The starting design was a minibinder of 69 residues, with a loop and two helices set against the YokE-like PH domain-containing protein from Paenibacillus. The structures and outcomes described here were computed, and remain plausible but untested predictions.

Target sequence: MLFITKKLIDKLAEPYRESDMLICYSTPQSFSAYTSRAILLLNNDRIIILFLNLFSTKVVQKVEYEIADLQEQKYHSGHLSSAVWSFKIKGQHSRFRIIKKILTLGSMQRDFLNFLQQNILN

Starting binder sequence: QLDLFDFPPKNDPEFKKAVKAFQKIQDTTDFILSYLADLDDDDEEFKKRVVKILQIIQSIFVYLMLSNQ

In silico complex, binder last:
């Protein structure tokens, strides 16, 4: 809804999440007028992007890519409160802001960013 | 769950302004929770009280949306 919790994120992601996937909350930087929040699901093979409605009550769009198909990956830590991860696939550019720590999510954001850096970005 | 965008007016600049304002409030709330996560653990009661205030604000907002249906 207004603020996010682990319970909300887990509930929304549950139909799409494989058991080996890391999960995080993100802000797409090229969002439409009606979406400013997305859930990222990531393992070594795939990324699933779940765009949320304005009130964060349901998934309105699912996009899925193979990690091997991502091109021009860029990662900028910024070293304030957030990191930015971007890539290109089939001529489309995707960019996500990921806040590094969110009180109501426990270690969710940190675990995702560690996995991303160690396994996907090399 | 409630989906307020099933029937928004098209090309209504006041509605678009309201959506952008709400998204700014959501973004600010995300950073409040980030700031609280960065605080040292000296006052867990303070963190709990801020989260409770956010829950109350959210409940009021949901009530107003349902009352507007």
């Amino acid at each position: 809804m207004l603020f996010i919790t682990k319970k909300l994120i887990d509930k929304l992601a549950e139909p799409y999440r494989e058991s080996d996937m890391l999960i995080c909350y993100s802000t797409p930087q090229s969002f439409s007028a009606y979406t400013s929040r997305a859930i990222l699901l990531l393992n070594n093979d795939r990324i699933i992007i779940l765009f949320l409605n304005l009130f964060s009550t349901k998934v309105v769009q699912k996009v899925e890519y193979e990690i091997a198909d991502l091109q021009e990956q860029k990662y900028h830590s910024g070293h304030l409160s957030s990191a930015v991860w971007s890539f290109k696939i089939k001529g489309q550019h995707s960019r996500f802001r990921i806040i590094k720590k969110i009180l109501t999510l426990g270690s969710m954001q940190r675990d995702f960013l560690n996995f991303l850096q160690q396994n996907i970005l090399n | 769950q409630l989906d307020l965008f099933d029937f928004p007016p098209k090309n209504d600049p006041e509605f678009k302004k309201a959506v952008k304002a709400f998204q700014k409030i959501q973004d600010t709330t995300d950073f409040i929770l980030s700031y609280l996560a960065d605080l040292d653990d000296d006052d867990e009661e303070f963190k709990k009280r801020v989260v409770k205030i956010l829950q109350i604000i959210q409940s009021i907002f949901v009530y107003l949306m349902l009352s507007n249906q």

The binder's first helix ran from the target's Leu54 and Phe55, past Arg37 and Tyr25, to the stretch from Lys101 to Thr104. Its second helix lay against the target's N-terminus, and its opening loop reached Tyr34, Leu54 and Lys58. This design was the initial baseline.

The first candidate changed the binder's leucine 2 to arginine, alanine 37 to valine and glutamine 58 to tryptophan. Leu2 had no lasting contact, Ala37 touched the target's Lys101 and Leu103, and Gln58 lay against target Met1 and Leu2, hydrogen bonding to the backbone of Leu2 and Phe3. Once this variant was considered, binding was expected to decrease relative to the baseline. Val37 and Trp58 added contacts with target Ile102 and Phe55, respectively, but the glutamine's hydrogen bonds vanished, as did a salt bridge to target Lys58. The extra packing may not have repaid those losses.

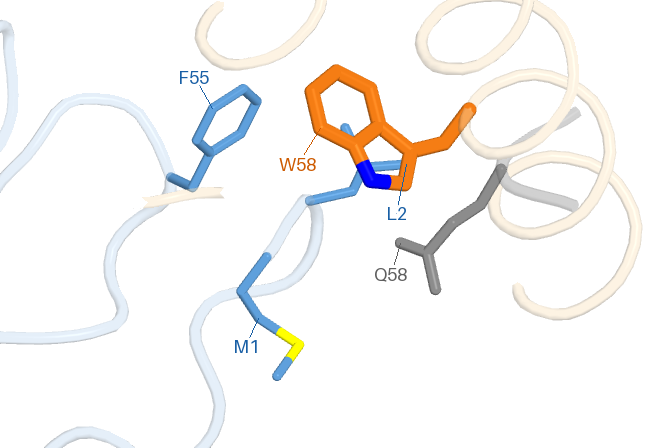
Glutamine 58 to tryptophan near target Met1, Leu2 and Phe55, with the old binder laid onto the new pose, the old side chain gray, the new one orange and target residues blue. Dashes in these pictures mark polar contacts in a single prediction; only those that persist from model to model count as bonds in the text.

The next candidate changed lysine 10 to serine, at a loop position with no persistent target contact. After this replacement, the binder was predicted to bind as before. The serine also stayed clear of the target, which probably explained the indifference.

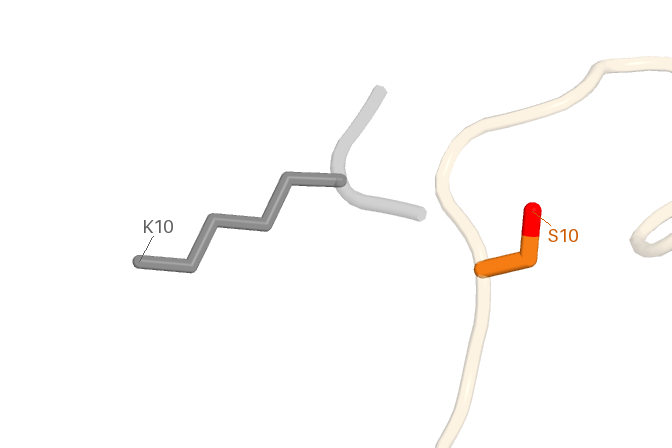
Lysine 10 to serine, with the old binder laid onto the new pose and no target residue near enough to draw.

Leucine 33 to serine was paired with leucine 36 to isoleucine in the first helix. Leu33 nestled among the target's Phe3, Ile102, Leu103 and Thr104, and Leu36 rested on Leu103. In terms of predicted binding, the pair made the binder far inferior to the baseline. Ser33 kept a backbone hydrogen bond to target Leu103 but none of the packing, while Ile36 only grazed that residue. A small polar side chain probably left this hydrophobic patch poorly covered, although either replacement could have contributed.

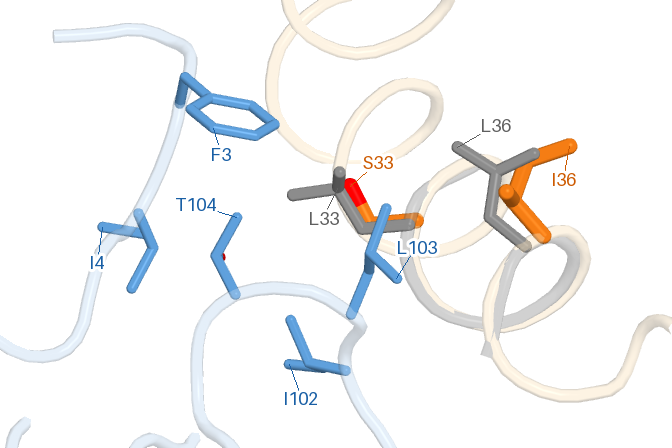
Leucine 33 to serine and leucine 36 to isoleucine, with target Phe3, Ile4, Ile102, Leu103 and Thr104.

Another candidate combined glutamine 23 to serine with leucine 33 to tyrosine. Gln23 hydrogen bonded to the backbone of target Ala33 and touched target Leu54, while Leu33 occupied the patch just described. With this variant, binding was expected to fall far below the baseline. The complex could not be placed reliably, so any explanation was tentative: serine may have been too short, or tyrosine too large.

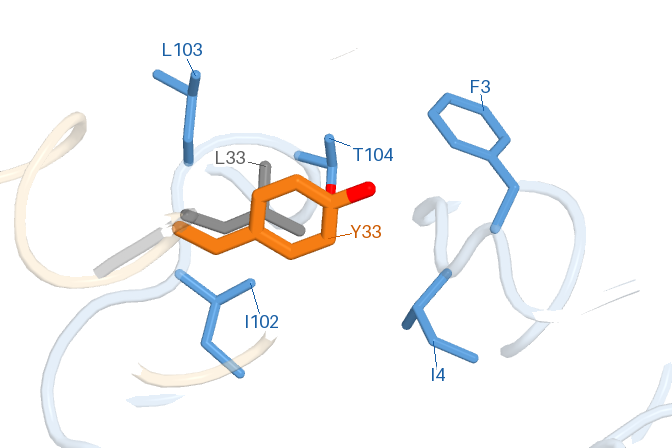
Leucine 33 to tyrosine, with target Phe3, Ile4, Ile102, Leu103 and Thr104.

Glutamine 55 to lysine altered a second-helix residue that leaned on the target's Phe3. After this replacement, the binder was predicted to bind tighter, and the candidate became the baseline. Lysine, whose long aliphatic stem can lie along a ring, kept the same contact. No new contacts appeared, and the binder lost touch with target Ser81 and Thr104, so the gain had no evident structural explanation.

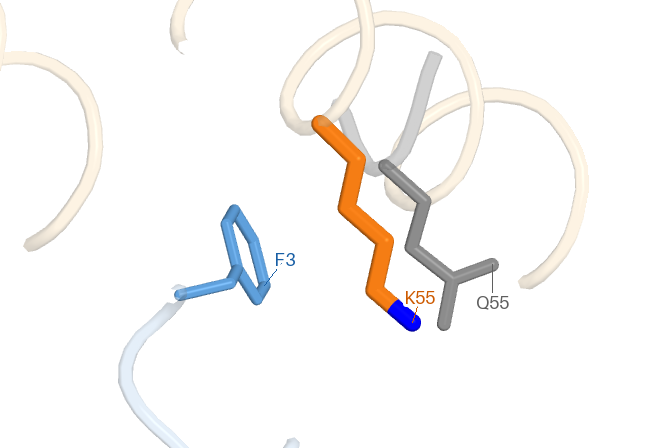
Glutamine 55 to lysine beside target Phe3.

Aspartate 6 to valine, phenylalanine 7 to histidine and valine 62 to proline came together. In the baseline, Asp6 hydrogen bonded to the target's Asn53 and Thr57, Phe7 covered its Leu54 and Phe55, and Val62 met its Met1 and Phe55. As modelled, these replacements made the binder an inferior partner. None of the new residues held a steady contact, and the binder's Leu4 lost its backbone hydrogen bond to target Leu54. The loop had probably loosened, and proline may also have disturbed the second helix.

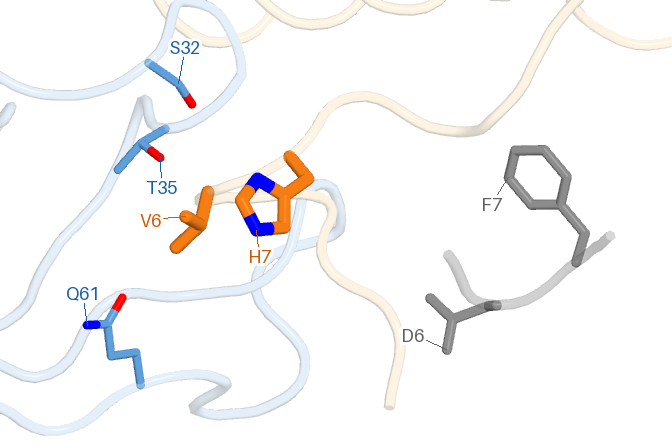
Aspartate 6 to valine and phenylalanine 7 to histidine, with the old binder laid onto the new pose and target Ser32, Thr35 and Gln61.

Glutamine 26 to tyrosine was tried alone. Gln26 lay against the target's Arg37 and hydrogen bonded to the backbone of its Leu54. Once this variant was considered, binding was expected to drop sharply from the baseline. No trustworthy arrangement of the complex emerged. A rigid ring may have been too bulky for a site that accommodated a slender, flexible amide.

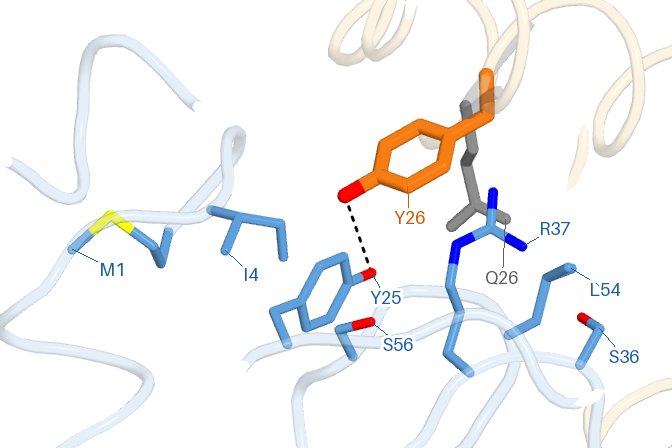
Glutamine 26 to tyrosine, with target Met1, Ile4, Tyr25, Ser36, Arg37, Leu54 and Ser56.

Methionine 65 to glutamine changed a second-helix residue resting on the target's Phe55. After this replacement, the binder was predicted to bind much more loosely. Glutamine still reached Phe55, but the binder's loop lost packing against target Tyr34, Phe55 and Thr57. Since the two side chains are similar in length, the likelier cause was polarity: an amide is costly to bury against an aromatic ring.

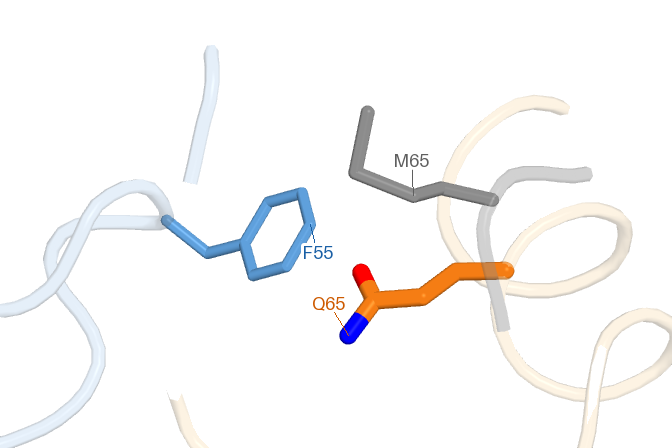
Methionine 65 to glutamine beside target Phe55, with the old binder laid onto the new pose.

Aspartate 3 to glutamate was combined with valine 62 to alanine. Asp3 formed a salt bridge with the target's Lys58, and Val62 touched its Met1 and Phe55. In terms of computed binding, the pair left the binder on par with the baseline. Glu3 preserved the bridge, and Ala62 retained Phe55 while releasing Met1. Keeping the charge and the aromatic contact was apparently sufficient.

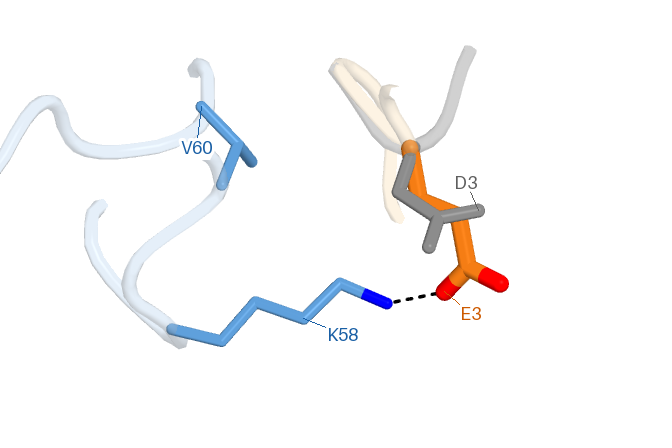
Aspartate 3 to glutamate, with target Lys58 and Val60.

Aspartate 3 to glutamate was then paired with phenylalanine 31 to glutamate. Asp3 bridged to target Lys58, while Phe31 lay on the target's Arg97 and Ile99. With this variant, binding was expected to stay level with the baseline. Glu3 touched Lys58 without a salt bridge, and Glu31 made no lasting contact. The bridge and the ring's packing both seemed dispensable.

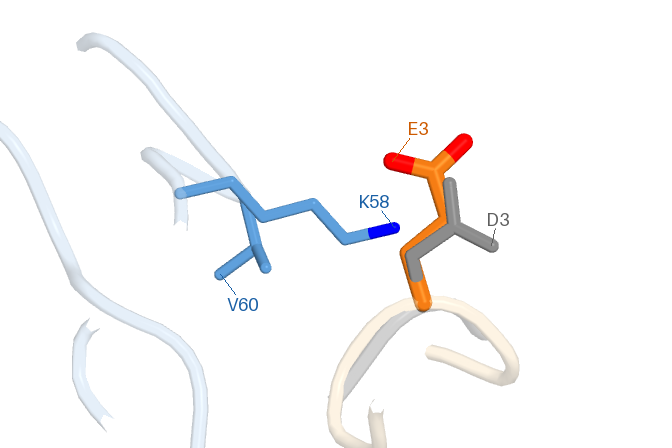
Aspartate 3 to glutamate in this candidate, with target Lys58 and Val60.

The following candidate carried phenylalanine 5 to histidine and leucine 36 to tyrosine. Phe5 sat against the target's Tyr34 and Leu54, and Leu36 against its Leu103. After these replacements, the binder was predicted to bind more loosely. His5 disengaged, the neighboring Leu4 lost its packing and backbone hydrogen bond, and Tyr36 merely brushed target Leu103. Both sites had traded a hydrophobic side chain for a more polar ring, and either could have been responsible.

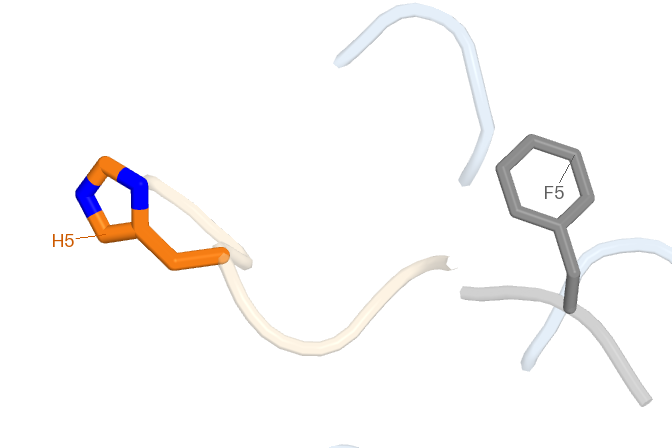
Phenylalanine 5 to histidine, with the old binder laid onto the new pose and no target residue within drawing range.

Leucine 33 to tyrosine returned on its own. In this baseline, Leu33 contacted the target's Phe3, Ile102 and Leu103. In modelled binding, the replacement made the binder far inferior. Tyrosine retained those partners and added target Thr104, but the binder's Val51 and Leu54 came away from target Phe3. The larger ring had probably crowded the second helix off that residue. Taken with the serine candidate, this suggested a site closely matched to leucine's size and nonpolar character.

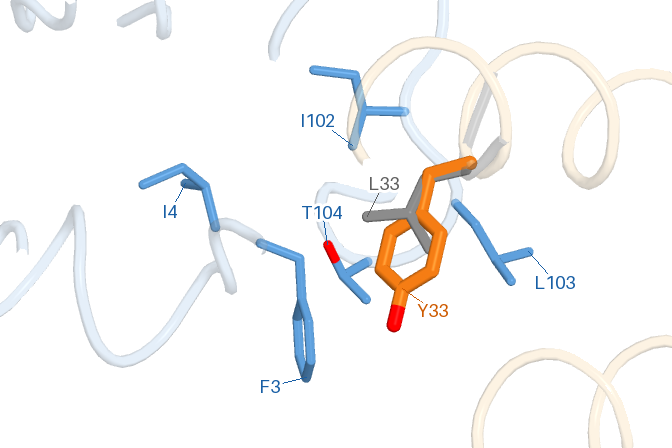
Leucine 33 to tyrosine as a lone replacement, with target Phe3, Ile4, Ile102, Leu103 and Thr104.

One candidate combined phenylalanine 22 to tyrosine, aspartate 30 to glutamate and phenylalanine 31 to glutamate. Phe22 covered the target's Leu54 and Phe55, Asp30 hydrogen bonded to its Tyr25 and bridged to its Arg37, and Phe31 touched its Arg97 and Ile99. Once this variant was considered, binding was expected to increase, and all three replacements entered the baseline. Tyr22 and Glu30 kept their predecessors' contacts, Glu31 had no steady partner, and the binder's Asp27 gained a salt bridge to target Arg37. Better charge pairing around that arginine may have helped, but no single replacement could be credited.

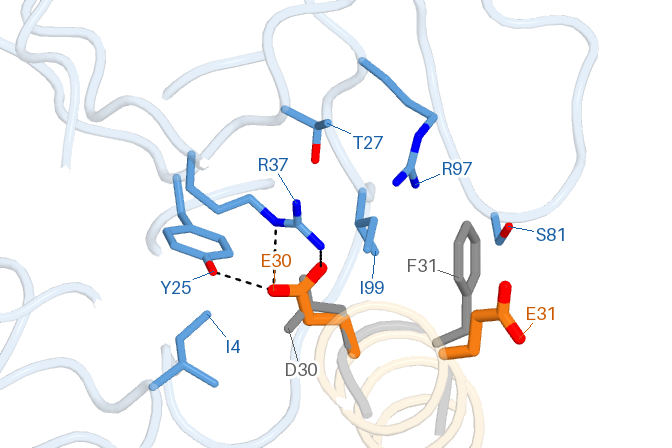
Aspartate 30 to glutamate and phenylalanine 31 to glutamate, with target Ile4, Tyr25, Thr27, Arg37, Ser81, Arg97 and Ile99.

Lysine 55 to glutamine, a reversion, accompanied methionine 65 to leucine. The old residues rested on the target's Phe3 and Phe55, respectively. After these replacements, the binder was predicted to bind as before. Both contacts survived, although the binder's Gln26 lost its hydrogen bond to target Leu54. Leucine plausibly supplied the nonpolar surface that glutamine had lacked at position 65, though opposing effects of the two replacements could have canceled.

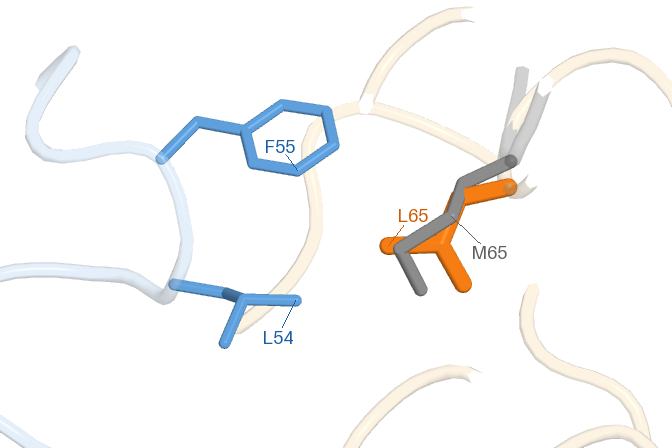
Methionine 65 to leucine, with target Leu54 and Phe55.

Aspartate 3 to glutamate was next tried alone, at the loop residue that lay against target Lys58 and paired with its charge. In terms of predicted binding, it left the binder on par with the baseline. The salt bridge persisted without the packing, suggesting that either acid served equally well.

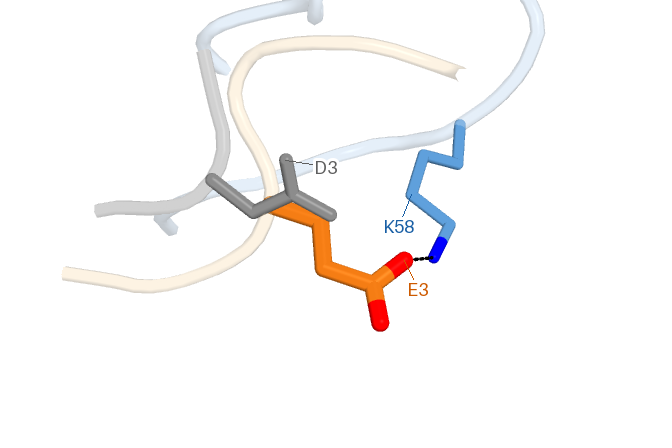
Aspartate 3 to glutamate as a lone replacement, beside target Lys58.

Lysine 20 to leucine was joined with methionine 65 to valine. Lys20 had no stable contact, whereas Met65 touched the target's Phe55. With this variant, binding was expected to rise above the baseline, and both replacements were carried forward. Leu20 reached target Tyr34, and Val65 stayed on Phe55. In the binder's loop, Leu2 and Leu4 gained packing on target Phe51 and Leu54, respectively, while Asp6 took over the Lys58 salt bridge from Asp3. Broader hydrophobic coverage was a plausible cause, though the replacements' shares were unresolved.

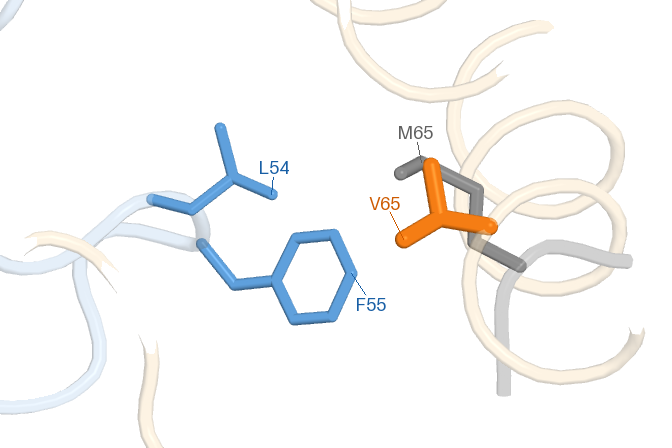
Methionine 65 to valine, with target Leu54 and Phe55.

Aspartate 38 to tryptophan changed a first-helix residue that formed a salt bridge with the target's Lys101. After this replacement, the binder was predicted to bind as before, and the baseline kept its aspartate. The indole lay against target Lys100 and Lys101, so packing along the lysines may have offset the lost charge pair.

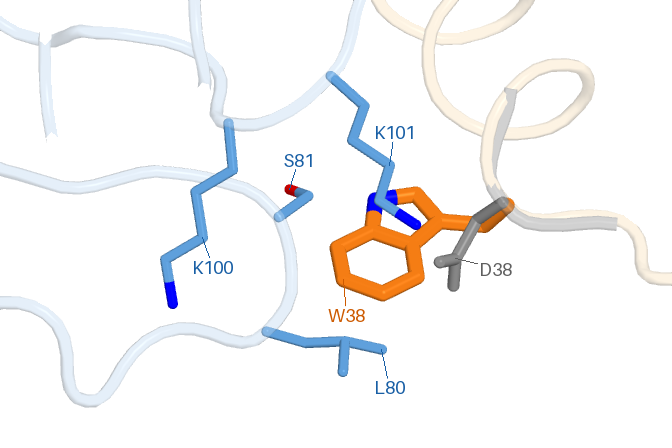
Aspartate 38 to tryptophan, with target Leu80, Ser81, Lys100 and Lys101.

The best design overall carried lysine 20 to leucine, phenylalanine 22 to tyrosine, aspartate 30 to glutamate, phenylalanine 31 to glutamate, glutamine 55 to lysine and methionine 65 to valine. It was predicted to bind far better than the starting design, through a confidently modelled interface.

Final binder sequence: QLDLFDFPPKNDPEFKKAVLAYQKIQDTTEEILSYLADLDDDDEEFKKRVVKILKIIQSIFVYLVLSNQ

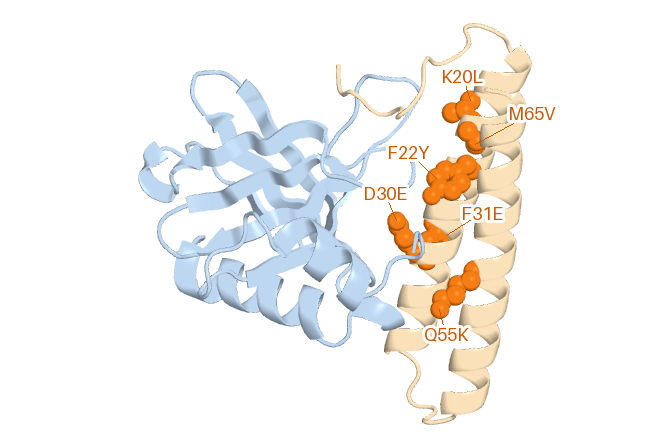
The whole final complex, with the target pale blue, the binder pale orange and side chains that differ from the start as orange spheres.

The predictions favored a binder that covered two hydrophobic regions of the target and matched the polar groups between them. Around target Phe3, Ile102 and Leu103, they favored leucine at binder position 33, supported by Leu36 and the second helix. Around target Tyr34, Leu54 and Phe55, the favored design presented Leu4, Phe5, Leu20, an aromatic ring at 22 and a nonpolar side chain at 65. Between these regions, it kept glutamine at 26 and acids at 27 and 30 facing target Arg37. Binder positions 3, 10, 31 and 38 tolerated the replacements tried. The clearest things to avoid were tyrosine at 26 or 33 and glutamine at 65. Less certainly, since these came in combinations, the predictions also disfavored serine at 33, tryptophan at 58, proline at 62 and replacements that detached the opening loop.